Engineer: The target is the UPF0250 protein YbeD from Escherichia coli: MKTKLNELLEFPTPFTYKVMGQALPELVDQVVEVVQRHAPGDYTPTVKPSSKGNYHSVSITINATHIEQVETLYEELGKIDIVRMVL

The starting nanobody is: DVQLVESGGGLVQPGGSLRLSCAASGFIDYINAMGWFRQAPGKEREFIGGITSFNGRIYYAVSVKGRFTISRDNSKNTLYLQMNSLRPEDTAVYYCAAEVLRLGYPPTLDEYWGQGTLVTVSS

The two are predicted to dock like this:
């Protein structure tokens, strides 16, 4: 790894995850549930279909307070069965 | 800015192998993720797989899992796709994509795409 994310970010900071998953109605709720466990708050995620694909991209922004929170969310969001990639 | 250049495409017989490369260059503070997509004629773009940089986690689409392998050379900002057991349905233009962190307040993750490299699997 050329550069660690924690060396580039100054906390607290807004940080947006883009979660690519199957185009299923439960995708957004599952993303929010995971985010709430590690960053409680009020969220209004946005959902975009991929360009004519079978995926949806869920964008959700947290107010990240420390690097371990960001890293944990990357890991936990990736455990969702219908999630294909977390960006 | 940031440029992605794919290479390694070509014509290959069914059951064959091919290795694609994607080199990232330009003004890059941090590549947060890199991935492969493909698009067959008349079809929608399909996610193949990708890698996130902070933990090196690799993702694969179900359609290619077990046949394709993603790796990355961080010293060269280069993503690879090793394609084995190729089938005619793998015929497509293969695109590399990268998500690059842009420093600021708030920081943003900007998406960049390569021009694509054609893979044809045919007898």
């Amino acid at each position: 790894m050329k550069t660690k994310l924690n060396e580039l970010l100054e906390f607290p900071t807004p940080f947006t995850y883009k979660v690519m998953g199957q185009a299923l109605p439960e995708l957004v709720d599952q993303v929010v549930e995971v985010v709430q466990r590690h960053a409680p708050g009020d969220y209004t995620p946005t959902v975009k279909p991929s360009s004519k694909g079978n995926y949806h991209s869920v964008s959700i922004t947290i107010n990240a307070t420390h690097i371990e929170q960001v890293e944990t969310l990357y890991e936990e969001l990736g455990k969702i069965d219908i999630v294909r990639m977390v960006l | 800015d940031v440029q992605l250049v794919e290479s390694g495409g070509g014509l290959v017989q069914p059951g064959g192998s091919l290795r694609l490369s994607c080199a990232a260059s330009g003004f890059i503070d941090y590549i947060n993720a890199m991935g492969w997509f493909r698009q067959a004629p008349g079809k929608e773009r399909e996610f193949i797989g990708g890698i996130t940089s902070f933990n090196g986690r690799i993702y694969y689409a179900v359609s290619v899992k077990g046949r394709f392998t993603i790796s990355r050379d961080n010293s060269k900002n280069t993503l690879y796709l090793q394609m084995n057991s190729l089938r005619p349905e793998d015929t497509a233009v293969y695109y590399c994509a990268a998500e690059v962190l842009r420093l600021g307040y708030p920081p943003t993750l900007d998406e960049y795409w390569g021009q694509g490299t054609l893979v044809t699997v045919s007898s």

Analyst: Every structure and outcome here reflects a computed prediction of the interface rather than a measurement.

Engineer: How does the nanobody mutant G50K/L109E compare with the start?

Analyst: It ranks worse, so the start remains the baseline. The pair adds a positive charge to CDR2 and a negative one to CDR3. Neither design is placed reliably on the target, so contacts cannot explain the result, and neither mutation can be blamed alone.

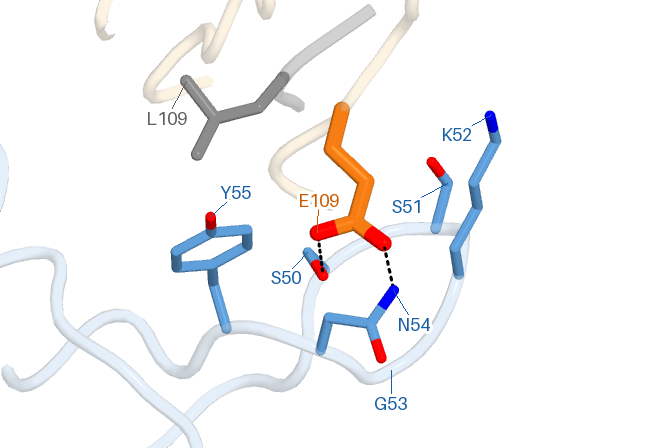
L109E, with the old binder overlaid on the new pose, shows the old side chain in gray, the new in orange and target Ser50 through Tyr55 in blue. Each close-up shows one of several predicted models, with close polar atoms joined by dashes; the description keeps to bonds found in a majority of the models.

Engineer: What about L101Y in CDR3?

Analyst: That is computed to be unfavorable and is dropped. A larger, more polar aromatic replaces leucine, but the binding mode stays uncertain, leaving no structural explanation.

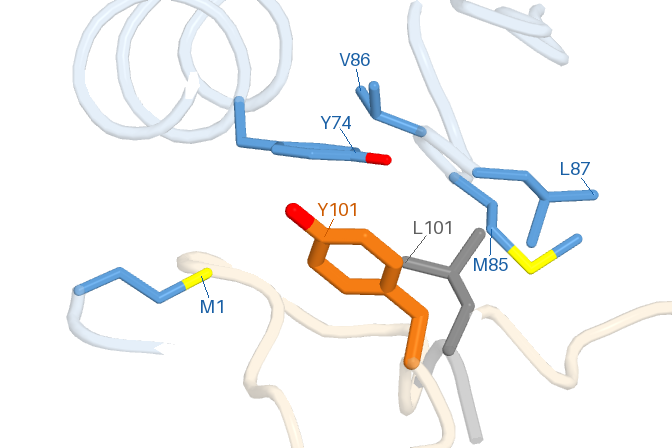
L101Y is overlaid near target Tyr74, Met85 and Leu87.

Engineer: And R57F in CDR2?

Analyst: It also ranks worse than the start and is set aside. Trading a flexible, charged side chain for a hydrophobic ring still gives no dependable interface to interpret.

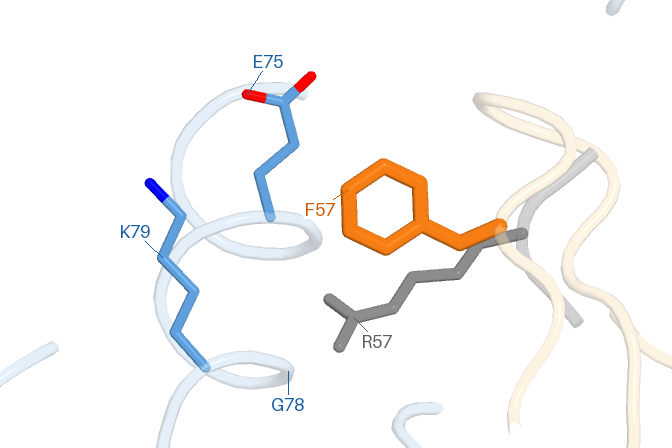
R57F appears with target Glu75, Gly78 and Lys79.

Engineer: What does F54V/G56D do in the same loop?

Analyst: It ranks far better and becomes the baseline. The nanobody now takes a well-defined position, with its Val54 against Glu71 and Tyr74 on a target helix, while its Asp56 has no consistent partner. Compact valine may fit that surface better than phenylalanine, or replacing flexible glycine may shape the loop. Since the mutations come together, neither gets sole credit.

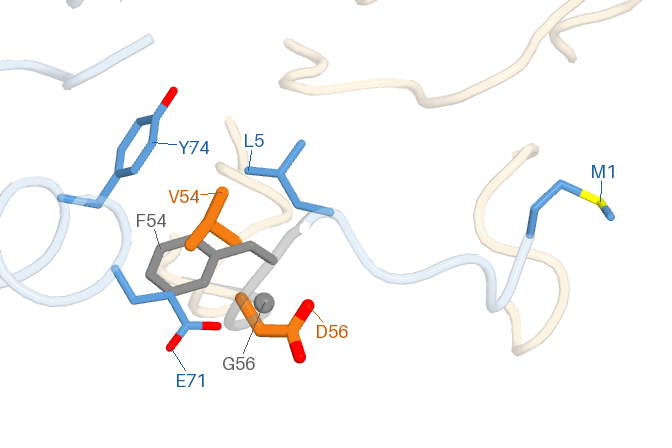
F54V/G56D is shown with target Leu5, Glu71 and Tyr74.

Engineer: How does L109D in CDR3 fare?

Analyst: It is predicted to destabilize the complex severely, so leucine stays. Binder Leu109 only grazes target Thr16, Lys18 and Leu87, yet with aspartate the whole placement becomes uncertain. A short, charged side chain may be costly to shield from water here, even near a lysine.

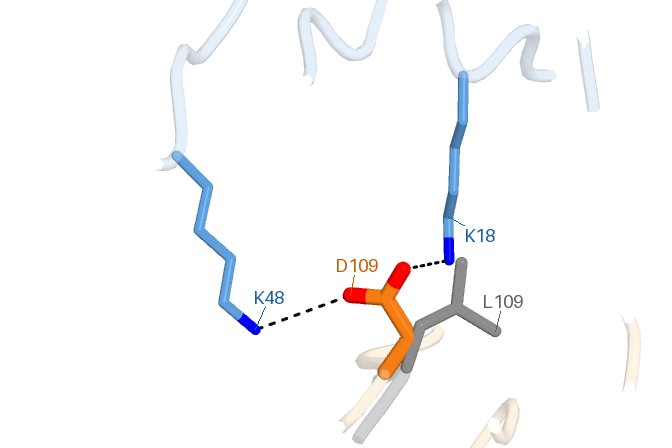
L109D is overlaid near target Lys18 and Lys48.

Engineer: What happens with D29E in CDR1?

Analyst: It ranks worse and is discarded. Binder Asp29 brushes target Leu8, whereas the longer Glu29 makes a backbone hydrogen bond to target Thr3. The nanobody gains other contacts at the target's N-terminus, but its Tyr30, Phe37 and Phe47 lose their packing against target Leu5, Lys52 and Tyr55, respectively. Those losses may outweigh the gains.

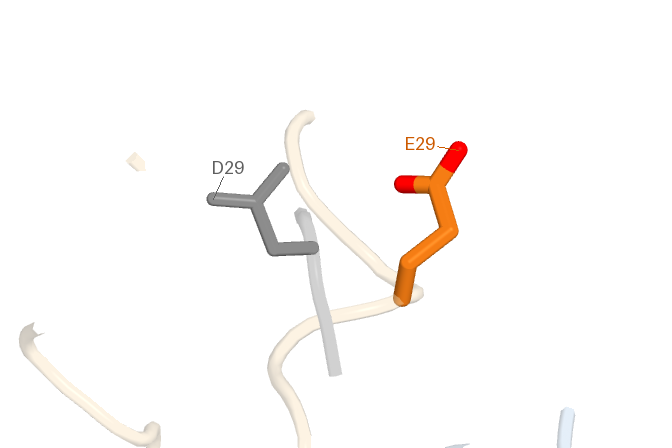
D29E is overlaid with no target residue close enough to draw.

Engineer: And Y105M in CDR3?

Analyst: It is computed to be strongly unfavorable, and the baseline stands. Binder Tyr105 rests on target Pro14, while the methionine mutant has no reliable placement. Aromatic rings stack well on proline, and a flexible chain may be a poor substitute for that flat face.

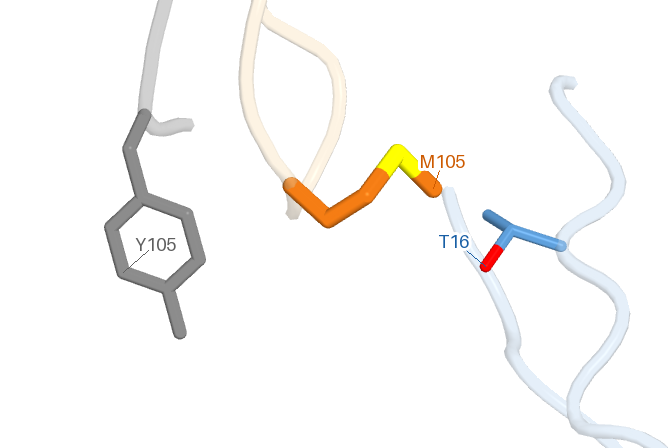
Y105M is overlaid near target Thr16.

Engineer: What about A33I/Y105I?

Analyst: This mutant ranks far worse and is dropped. In the baseline, Ala33 of CDR1 lightly touches target Met85 and Leu87; in the mutant, the binding mode is unresolved. Isoleucine might crowd that spot, but losing the binder's Tyr105 ring could be enough by itself.

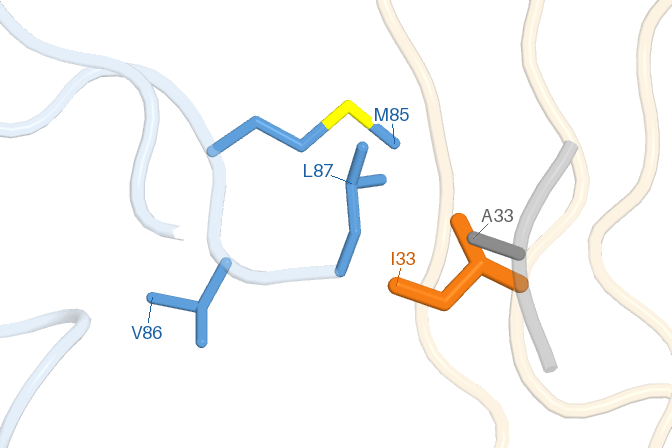
A33I appears with target Met85, Val86 and Leu87.

Engineer: How does L109Q compare?

Analyst: It is predicted to stabilize the complex and joins the baseline. Where leucine made glancing contact, binder Gln109 lies against target Thr16 and hydrogen bonds to its backbone, with a backbone hydrogen bond to target Lys18 as well. A neutral amide may suit this strand because it can donate a hydrogen bond, which aspartate cannot. Elsewhere, binder Ala33, Glu44 and Glu99 gain packing, while binder Phe37 and Pro107 lose some and binder Asn32 loses a hydrogen bond to target Tyr74.

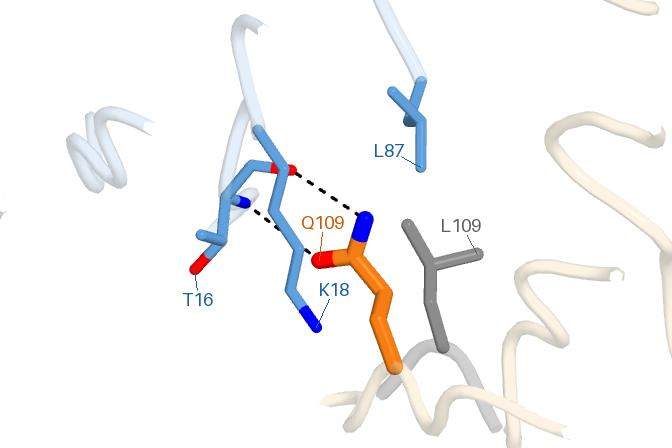
L109Q is shown with target Thr16, Lys18 and Leu87.

Engineer: What does D110Y do next door?

Analyst: It is computed to be highly unfavorable, so aspartate stays. Binder Asp110 has no lasting target contact, yet tyrosine leaves the complex poorly defined. The contacts do not explain this, though an effect on CDR3's shape is possible.

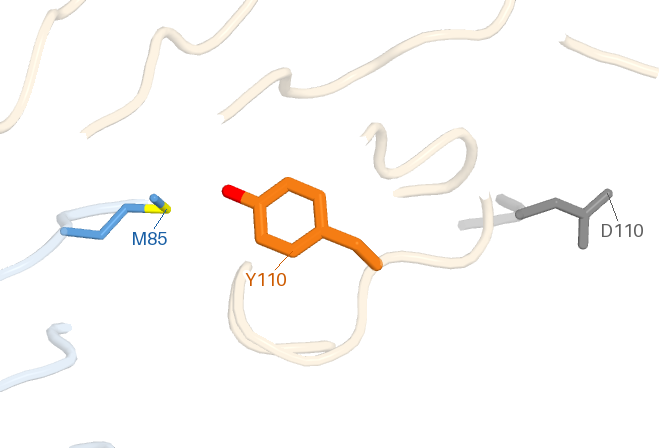
D110Y is overlaid near target Met85.

Engineer: And Y59V in CDR2?

Analyst: That ranks far worse and is not kept. Binder Tyr59 lies across target Arg84 and Met85, and with valine the nanobody has no clear position. The shorter side chain probably cannot cover that strand as the ring does.

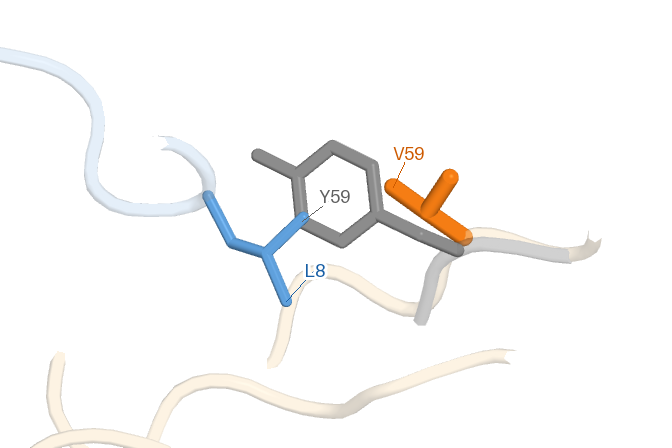
Y59V is overlaid near target Leu8.

Engineer: How does N32L in CDR1 fare?

Analyst: It is computed to be favorable and is carried forward. In the baseline, binder Asn32 only skims target Phe15, Tyr74 and Leu87, whereas leucine settles against Phe15. A nonpolar side chain of similar size plausibly suits these largely hydrophobic surroundings better than an amide that no longer hydrogen bonds to the target.

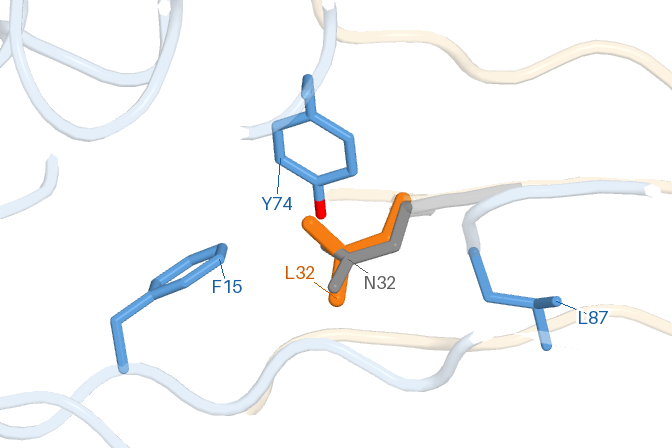
N32L appears with target Phe15, Tyr74 and Leu87.

Engineer: What about Q109E?

Analyst: It is predicted to destabilize the complex, so glutamine stays. Binder Glu109 forms a salt bridge with target Lys18 but gives up the packing and hydrogen bond at target Thr16. Contacts appear near the target's N-terminus, while binder Tyr30, Leu32 and Glu44 lose packing on target Leu5, Phe15 and Lys52, respectively. The charge pair apparently does not repay those losses, which fits the poor showing of the other mutants with an acid here.

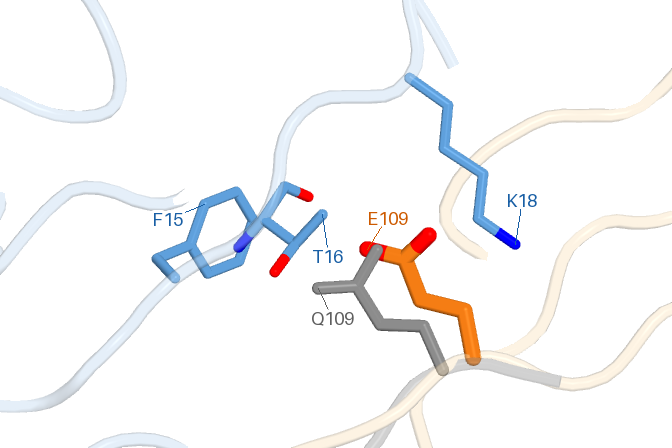
Q109E is shown with target Phe15, Thr16 and Lys18.

Engineer: What happens with N55K in CDR2?

Analyst: It ranks about level with the baseline and is not adopted. Binder Asn55 scarcely reaches target Tyr74 and Glu75, while the longer lysine forms a salt bridge with Glu75. Other contacts appear too, but binder Glu44 and Pro106 lose packing on target Lys52 and Pro14, so the changes may cancel.

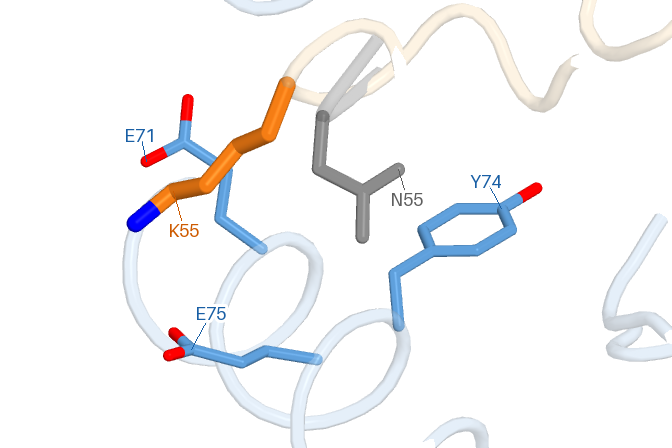
N55K appears with target Glu71, Tyr74 and Glu75.

Engineer: And T52N, also in CDR2?

Analyst: It is computed to be roughly neutral, and threonine stays. Either residue sits against target Tyr74 and hydrogen bonds to the backbone of target Val86, suggesting that both small polar side chains can do this job. Nearby, binder Val54 trades target Glu71 for Leu5.

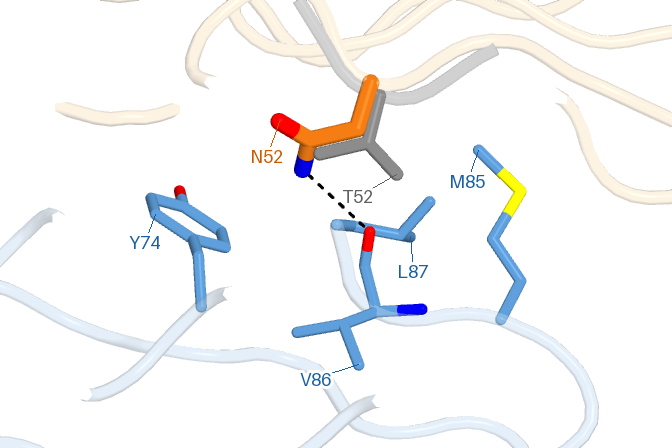
T52N is shown with target Tyr74 and Val86.

Engineer: How does Y30M in CDR1 compare?

Analyst: Predicted stability is essentially unchanged, so the baseline keeps tyrosine. Methionine covers the same helical residues, target Leu5 and Leu8, which suggests that this patch needs hydrophobic bulk more than a ring or hydroxyl.

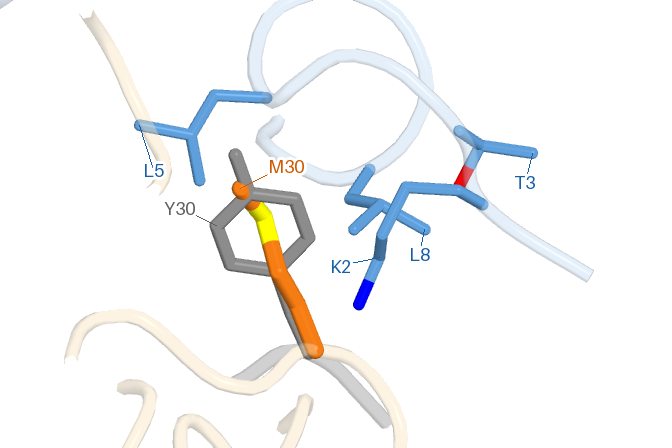
Y30M appears with target Leu5 and Leu8.

Engineer: Which design ranks best overall?

Analyst: The one carrying N32L/F54V/G56D/L109Q, which ranks far better than the start and has a confidently predicted interface: DVQLVESGGGLVQPGGSLRLSCAASGFIDYILAMGWFRQAPGKEREFIGGITSVNDRIYYAVSVKGRFTISRDNSKNTLYLQMNSLRPEDTAVYYCAAEVLRLGYPPTQDEYWGQGTLVTVSS

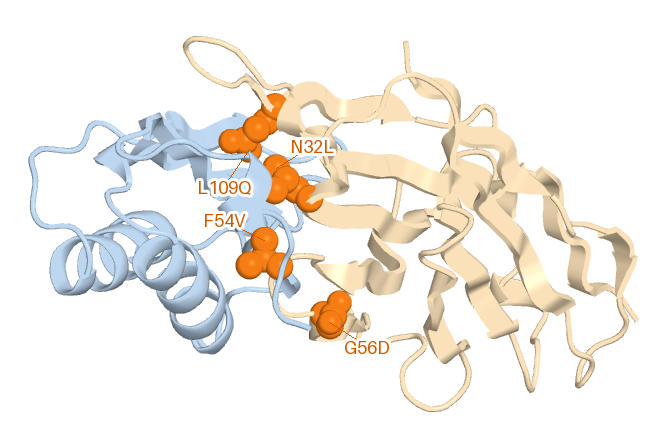
The whole complex shows the target in pale blue and the binder in pale orange, with N32L/F54V/G56D/L109Q as orange spheres.

Engineer: So what does this target want from a binder?

Analyst: The predictions favor hydrophobic packing supported by hydrogen bonds to the target's backbone. In CDR1, that means tyrosine or methionine at 30 for target Leu5 and Leu8, and leucine at 32 for target Phe15. In CDR2, they favor threonine or asparagine at 52 for target Tyr74 and Val86, the Val54 and Asp56 pair, and tyrosine at 59 over target Arg84 and Met85. Binder Arg57, which hydrogen bonds to the backbone of target Gly78, is preferred to phenylalanine. In CDR3, they favor neutral glutamine at 109 for target Thr16.

The modelled interface also uses binder Glu99 against target Lys18, framework residues 44 to 46 around target Lys52, and framework Phe47 on target Met20, Tyr55 and Met85, though no mutant tests these.

The predictions argue against an acid at binder position 109, against replacing the rings at 59 or 105 with smaller nonaromatic side chains, and against tyrosine at 101 or 110. Nor do they reward a new salt bridge when packing is lost along with it.